Researcher: How does a binder grip a surface where exposed hydrophobic side chains lie among histidines and acidic groups? That is the problem at this site on a DUF222 domain-containing protein from Nocardiopsis. Our binder is a nanobody, numbered sequentially rather than by an antibody scheme.

Target: MTAELAEGLRNWAEGYTADTAAVNLLIEHDVWLRRPDFVNRCVHQVPVSALVDPVRPIAHIDWEKAVKALNRRTFPASSSETGVLRIAASLAEDHPVKLRDALVGMDATTTAAVLTALTTAAGHRDRITLTLAARSRPDWL

Starting binder: DVQLQASGGGSVQAGGSLRLSCVASQNVSRFPFVGWYRQVPGSQRERVALIMREEINYAGSVEGRFTISRDNAKNSIYLQMNNLKPEDSAVYYCRAFFSDDYWGQGTQVTVSS

A model of the two together, with the target as the first chain:
Amino acid sequence: MTAELAEGLRNWAEGYTADTAAVNLLIEHDVWLRRPDFVNRCVHQVPVSALVDPVRPIAHIDWEKAVKALNRRTFPASSSETGVLRIAASLAEDHPVKLRDALVGMDATTTAAVLTALTTAAGHRDRITLTLAARSRPDWL
Amino acid sequence: DVQLQASGGGSVQAGGSLRLSCVASQNVSRFPFVGWYRQVPGSQRERVALIMREEINYAGSVEGRFTISRDNAKNSIYLQMNNLKPEDSAVYYCRAFFSDDYWGQGTQVTVSS
């Protein structure tokens, strides 16, 4: 994922808590925004001629198209990857998600990104800090 | 596919008013970006007014005189132009963007002294 794409998505989301939560989730997860099949289908850059500030890129995600593509199994993806995209679409535009199904098999790093997005969406990102506990080392090592 | 049909142009005296309309063939609420641009022959199109999401921006030369609005029930975008000046004479184009970039065919505005 390019820094320009991430900047463009954050600029679109600026001032909108729900969009910020969803966009930051995909940026932190760093799976979907690296995929040409997803980006070409679902991510749209605003033309420079349409920008108020031509040096401030803006991009947005077509969440409805993303969910339709997931429902049609257009994207080869793991259950965890699918779950992240469905949660992001739910945060941004109220697309339904079955949380138990979305969370199955999700690793700790991805879970922390999802939980962070929830704190953002609830308006508590500045009050709630999430950290990953270090893995325990066996004594015999 | 989306088509935009612009109308409402005409000739007026300086100080007069006009209201431009742009009717979309699809629900205009689907477009987070809608705007009006204008072009004088031999120049590039310039931004006049836009709505991006909930943010409205005007060119400095028209601020306070022009008002952009959207009516989702009528599937239309409007530009109310008050206190018109001869330098406002141009072809006015509406624009909508989501995944693709759509333009109306233009409507001529002519302001005489």
């Amino acid at each position: 994922m390019t820094a320009e794409l991430a900047e463009g998505l954050r600029n679109w989301a600026e001032g909108y808590t729900a969009d910020t939560a969803a966009v930051n989730l995909l940026i932190e997860h760093d799976v979907w925004l690296r995929r040409p099949d997803f980006v070409n289908r679902c991510v749209h850059q605003v033309p420079v001629s349409a920008l108020v500030d031509p040096v401030r890129p803006i991009a947005h995600i077509d969440w409805e198209k993303a969910v339709k593509a997931l429902n049609r199994r257009t994207f080869p993806a793991s259950s965890s990857e699918t779950g992240v995209l469905r949660i992001a679409a739910s945060l941004a535009e109220d697309h339904p998600v079955k949380l138990r199904d979305a969370l199955v098999g999700m690793d700790a790093t991805t879970t922390a990104a999802v939980l962070t997005a929830l704190t953002t969406a609830a308006g508590h990102r500045d009050r709630i800090t999430l950290t990953l506990a270090a893995r325990s080392r066996p004594d015999w090592l | 596919d989306v088509q935009l049909q612009a109308s409402g142009g005409g000739s007026v005296q300086a100080g007069g008013s006009l209201r431009l309309s742009c009717v979309a063939s699809q629900n205009v609420s689907r477009f987070p970006f809608v705007g009006w641009y204008r072009q004088v022959p031999g120049s590039q199109r310039e931004r006049v007014a836009l709505i991006m999401r909930e943010e409205i921006n005007y060119a400095g030369s028209v601020e306070g005189r022009f008002t952009i609005s959207r009516d989702n029930a009528k599937n239309s975008i409007y530009l109310q132009m008050n206190n018109l000046k001869p330098e406002d004479s141009a072809v006015y184009y509406c624009r909508a963007f989501f995944s693709d970039d759509y333009w109306g065919q233009g409507t001529q505005v002519t302001v005489s002294s």

Modeller: It has to cover the nonpolar patches without stranding polar groups. The structures and outcomes here are all model predictions, so experiments might show something different.

Researcher: Should we consider F33W, in CDR1, a downgrade from the starting baseline?

Modeller: Yes, a predicted downgrade. The binder's Phe33 rests against target Ala50. Tryptophan keeps that contact and adds a hydrogen bond to the alanine's backbone, while gains elsewhere include a salt bridge from binder Arg30 to target Glu64. These contacts don't explain the loss, though the larger ring may be awkward to accommodate.

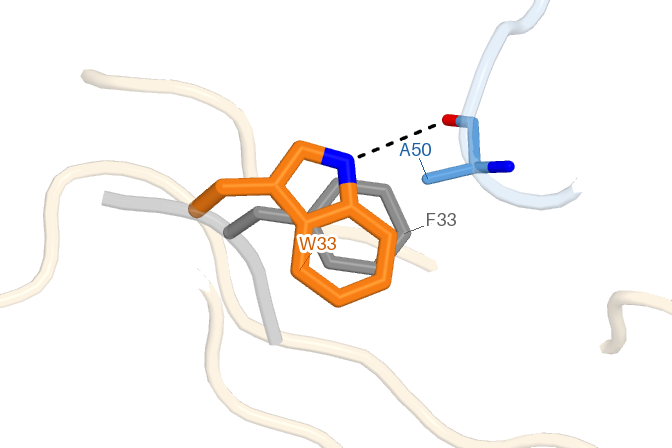
F33W, with the old side chain in gray, the new one in orange and target Ala50 in blue. Throughout, dashed lines are the polar contacts of just the one model drawn; the discussion ignores those that don't recur across predictions.

Researcher: Say we engineer N57Y into CDR2. Gain, loss, or no real change?

Modeller: A large predicted loss. Binder Asn57 lies against target Val52, and with tyrosine there the nanobody has no reliable placement. The ring may be too bulky for that spot.

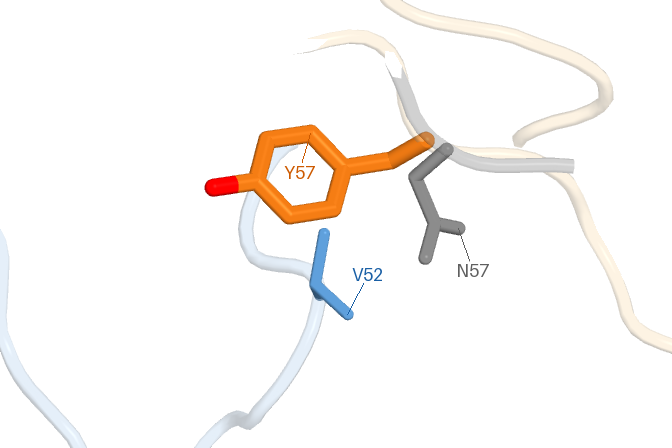
N57Y beside target Val52.

Researcher: I only have budget for mutants that improve binding. Does F33E qualify?

Modeller: It doesn't; predicted binding falls sharply, and no convincing bound arrangement emerges. Glutamate would put a charge where phenylalanine meets the methyl group of target Ala50, probably shedding water without a partner to compensate.

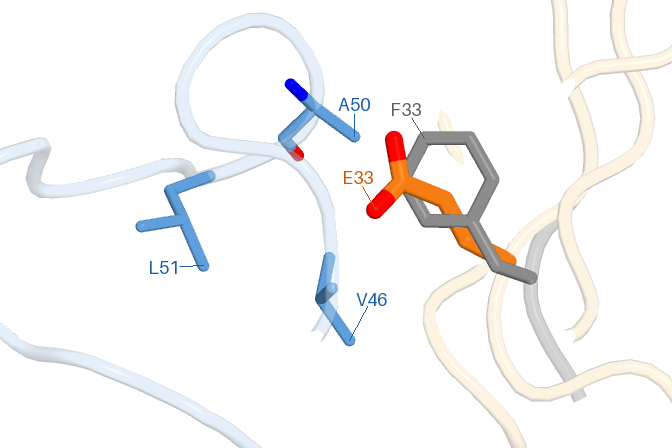
F33E laid onto the earlier design's pose, with target Val46, Ala50 and Leu51.

Researcher: Is R95K, in CDR3, likely to strengthen binding?

Modeller: No, it is expected to weaken it greatly. Binder Arg95 hydrogen-bonds to target Ser49 and leans on target Ala50, whereas the lysine mutant cannot be placed with confidence. The charge is preserved, so arginine's reach and flat guanidinium group seem to matter.

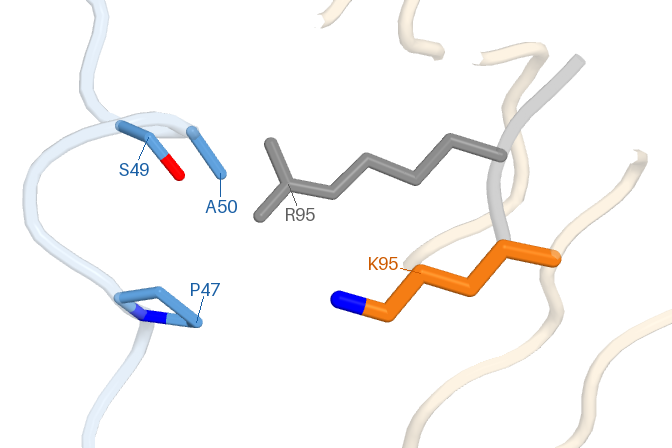
R95K with target Pro47, Ser49 and Ala50.

Researcher: Would R53I, in CDR2, count as a downgrade from the baseline?

Modeller: Yes, a severe one in the predictions. Binder Arg53 lies against the target's Trp12 and Tyr16, hydrogen-bonds to the Trp12 backbone and forms a salt bridge with target Asp19. Isoleucine's side chain can make neither polar interaction, which may be why its complex is uncertain.

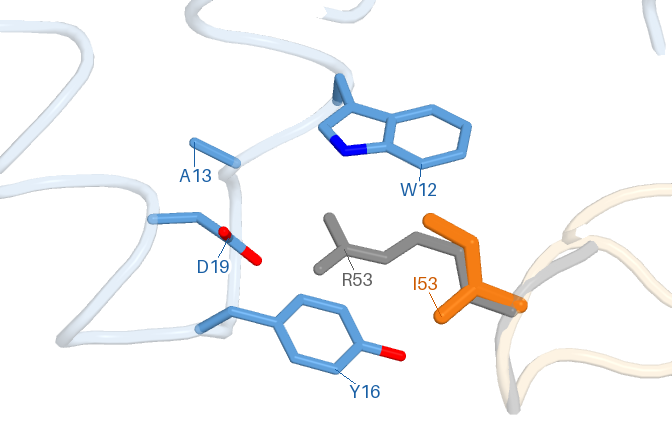
R53I laid onto the earlier design's pose, with target Trp12, Ala13, Tyr16 and Asp19.

Researcher: Suppose we put in R53H. Gain, loss, or little difference?

Modeller: A large computed loss, again without a dependable pose. Histidine can stack and hydrogen-bond, but it is short and mostly neutral, so it probably cannot replace arginine's pairing with target Asp19.

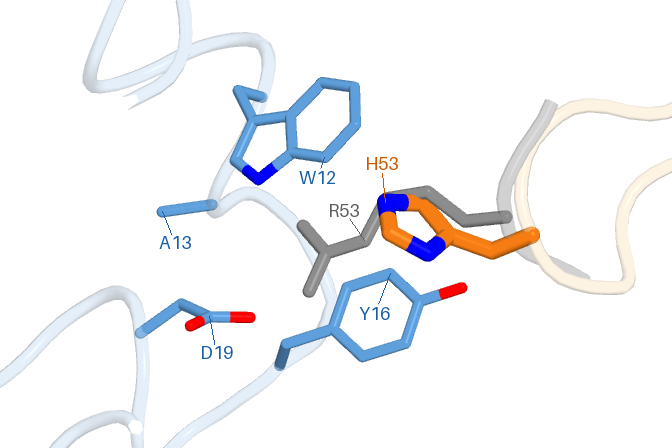
R53H laid onto the earlier design's pose, with target Trp12, Ala13, Tyr16 and Asp19.

Researcher: If I pay only for improvements, does F97V, in CDR3, qualify?

Modeller: It doesn't; predicted binding is flat, so the starting design remains the baseline. Binder Phe97 covers target Val46 and Pro47, and valine keeps only Pro47. Meanwhile, binder Pro32 reaches target His60 and binder Tyr37 hydrogen-bonds to the backbone of target Ser49, perhaps offsetting the lost contact.

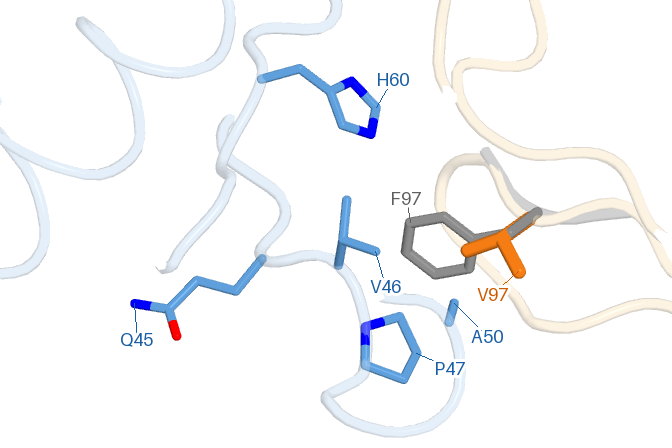
F97V with target Gln45, Val46, Pro47, Ala50 and His60.

Researcher: Is F33L likely to strengthen binding?

Modeller: Yes, it is predicted to, and it becomes the baseline. Leucine touches target Ala50 just as phenylalanine does, so no new contact explains the gain. Taken with tryptophan and glutamate, it suggests that this position suits a nonpolar side chain of moderate size.

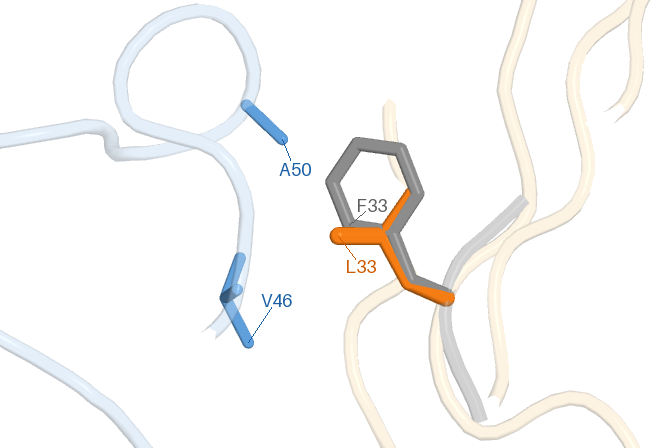
F33L with target Val46 and Ala50.

Researcher: Should P32V, next door, be considered a downgrade from that baseline?

Modeller: No, a predicted upgrade, carried forward with F33L. Binder Pro32 contacts target Trp12, while valine meets both Trp12 and His60. Its branched hydrocarbon plausibly fits against the two rings, although replacing proline also frees the backbone.

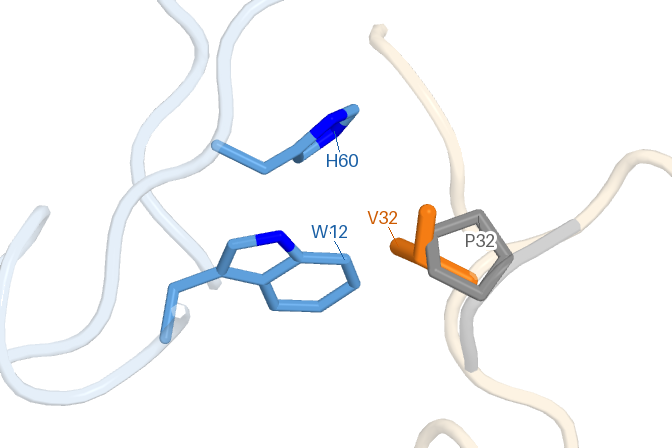
P32V with target Trp12 and His60.

Researcher: Say we build D101L into CDR3. Does binding gain, lose, or stay put?

Modeller: It is predicted to lose. Binder Asp101 only grazes target Pro47, and leucine makes fuller contact. Binder Arg30 also gains salt bridges to target Asp62 and Glu64, and binder Phe98 reaches target His44. None of that accounts for the decline, so added contacts alone are a poor guide.

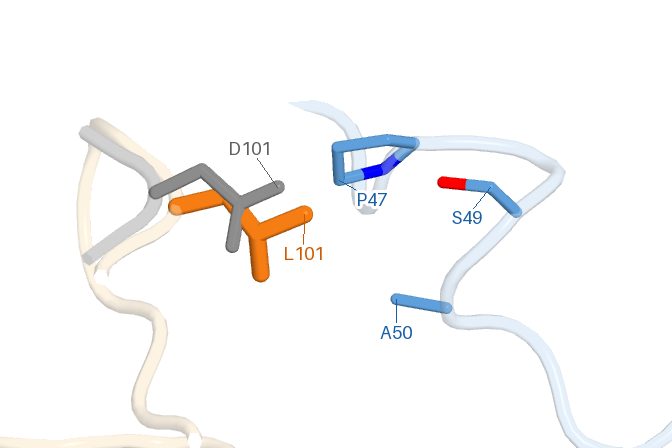
D101L with target Pro47, Ser49 and Ala50.

Researcher: Does F97L earn a place in a budget reserved for better binders?

Modeller: It doesn't; modelled binding goes down. In this baseline, binder Phe97 spans target Gln45, Val46 and Pro47. Leucine gives up Gln45, and contacts gained elsewhere, including binder Arg30 with target Glu64, don't rescue it. Valine is tolerated on the earlier baseline, so shape or context may matter more than size.

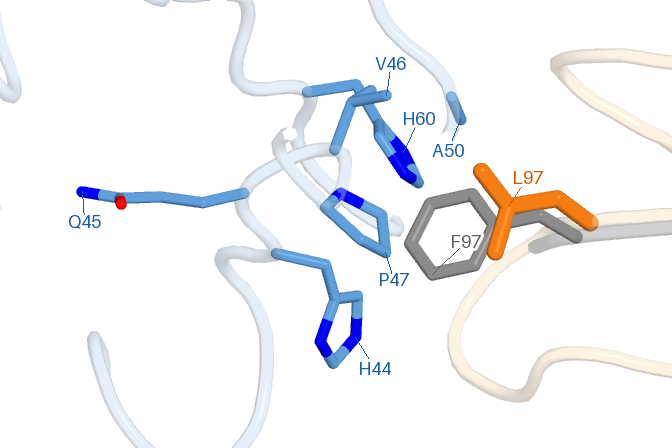
F97L with target His44, Gln45, Val46, Pro47, Ala50 and His60.

Researcher: Is D101E likely to tighten binding?

Modeller: No, the prediction is weaker binding. Glutamate keeps the charge and, like aspartate, hardly meets target Pro47, leaving no explanation in the contacts. Since leucine also loses, the short aspartate may suit the binder's own loop.

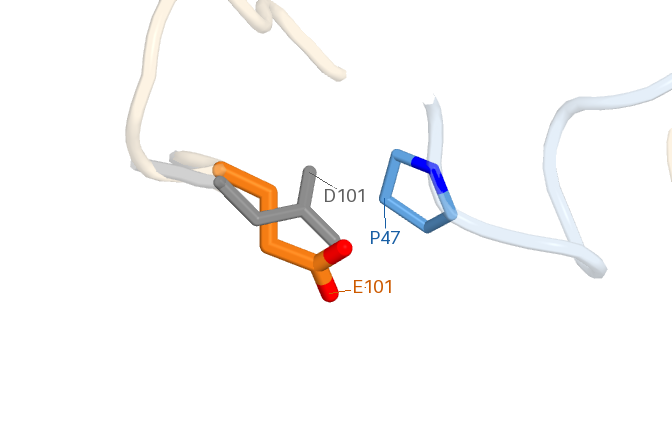
D101E beside target Pro47.

Researcher: Would you call N57S a downgrade from the baseline?

Modeller: No, essentially a lateral move in the predictions, and Asn57 stays. Serine only brushes target Val52, where asparagine sits more closely. A small polar side chain appears sufficient even with less contact.

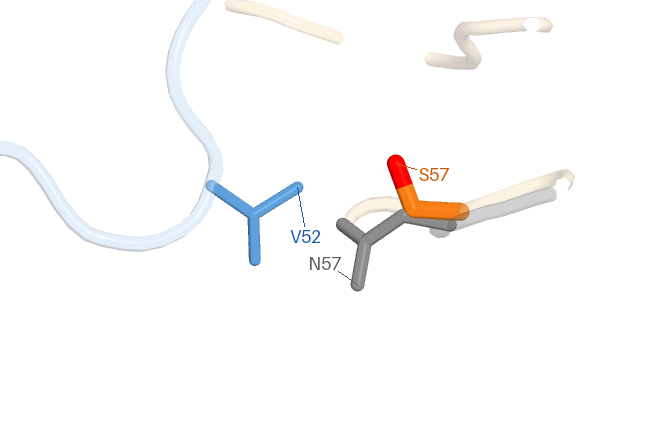
N57S beside target Val52.

Researcher: Say we introduce L50A into the binder's CDR2. Gain, loss, or no real change?

Modeller: A predicted gain, and it joins the baseline. By now binder Leu50 only skims the target's Ala50 and Val52, and the alanine replacing it has no consistent target contact. Binder Arg30 gains a salt bridge to target Glu64, but that also appears in losing mutants. Perhaps removing underused bulk lets neighbouring residues settle.

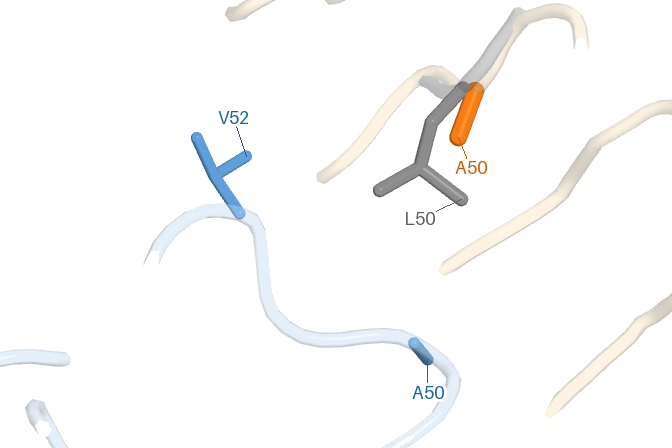
The binder substitution L50A with target Ala50 and Val52.

Researcher: With funds only for stronger binding, does F98L, in CDR3, qualify?

Modeller: It doesn't; computed binding drops. Binder Phe98 lies against target His60 and Asp62, with its backbone hydrogen-bonded to His60. Leucine retains both histidine interactions but loses Asp62, suggesting that the ring's breadth is useful.

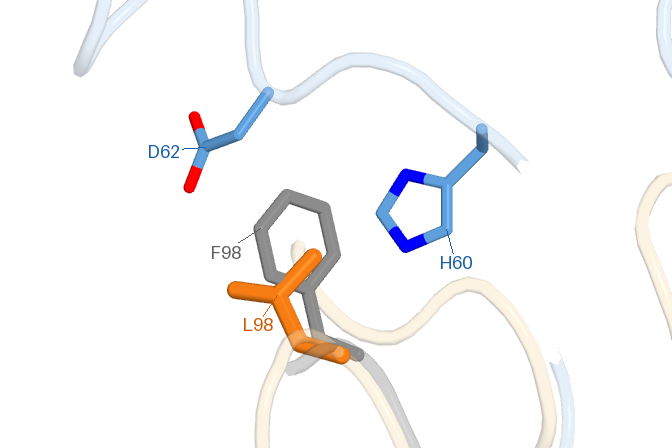
F98L with target His60 and Asp62.

Researcher: Is V32N likely to improve binding?

Modeller: No, it is expected to weaken it substantially. Asparagine still touches target Trp12 but trades valine's packing against target His60 for a hydrogen bond, and binder Arg30 loses its bridge to target Glu64. The new bond may not repay the cost of pulling an amide out of water.

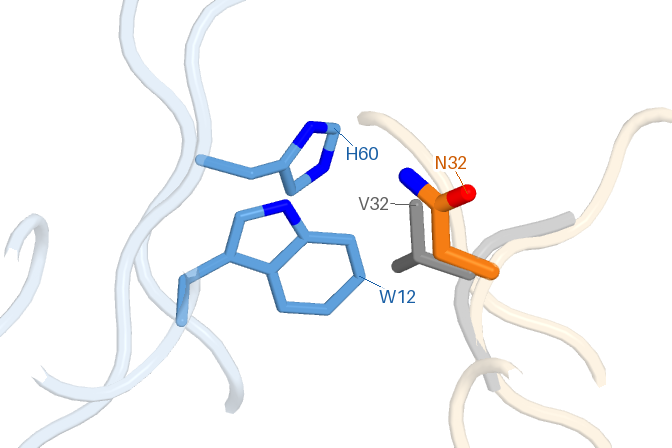
V32N with target Trp12 and His60.

Researcher: Should N57G be regarded as a downgrade from the baseline?

Modeller: Yes, a large predicted downgrade. Glycine loses asparagine's contact with target Val52, and the binder's framework Arg47 loses its hydrogen bond to the backbone of target Leu51. Serine is tolerated with little contact, so glycine's flexibility may be the greater problem.

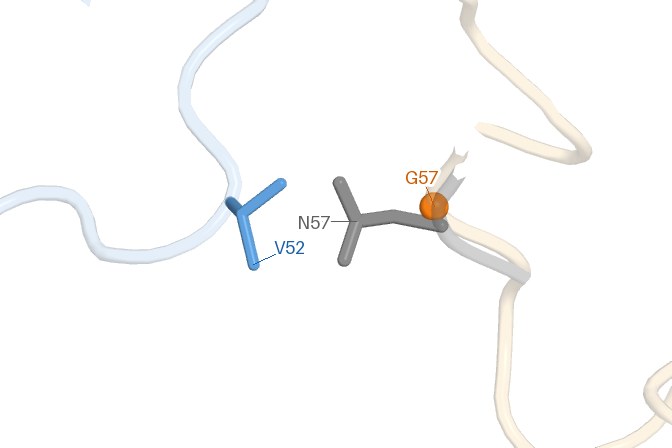
N57G beside target Val52.

Researcher: Which design comes out best overall?

Modeller: The one carrying P32V+F33L+L50A. It is predicted to bind far better than the start, with a confidently modelled interface.

Final binder: DVQLQASGGGSVQAGGSLRLSCVASQNVSRFVLVGWYRQVPGSQRERVAAIMREEINYAGSVEGRFTISRDNAKNSIYLQMNNLKPEDSAVYYCRAFFSDDYWGQGTQVTVSS

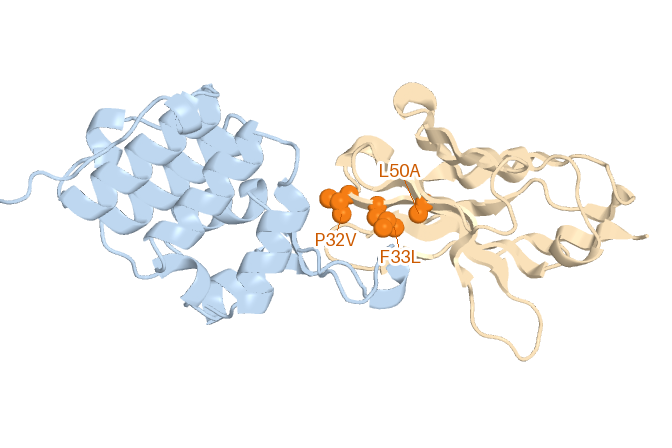
The final complex, with the target pale blue, the binder pale orange and the side chains of P32V+F33L+L50A as orange spheres.

Researcher: What does this target want from a binder?

Modeller: The predictions favor arginines at binder positions 53 and 95, the first engaging target Trp12, Tyr16 and Asp19, the second target Ser49 and Ala50. They also favor modest aliphatic side chains in CDR1, with Val32 against target Trp12 and His60, and Leu33 against target Ala50.

In CDR3, they favor Phe98 across target His60 and Asp62, and Phe97 along target Gln45 to Pro47, though valine there is neutral in the starting design. The binder fares best with a small polar residue at 57, alanine at 50 and aspartate at 101. Binder Met52 covers target Trp12, Val46 and Ile58, and binder Arg30 pairs with target Asp62 and Glu64, but no substitution tests either.

On the binder, the predictions argue against replacing Arg53 or Arg95, and against asparagine at 32, glutamate or tryptophan at 33, tyrosine or glycine at 57, and leucine at 97 or 98. Side-chain fit seems to count for more here than an extra hydrogen bond or salt bridge.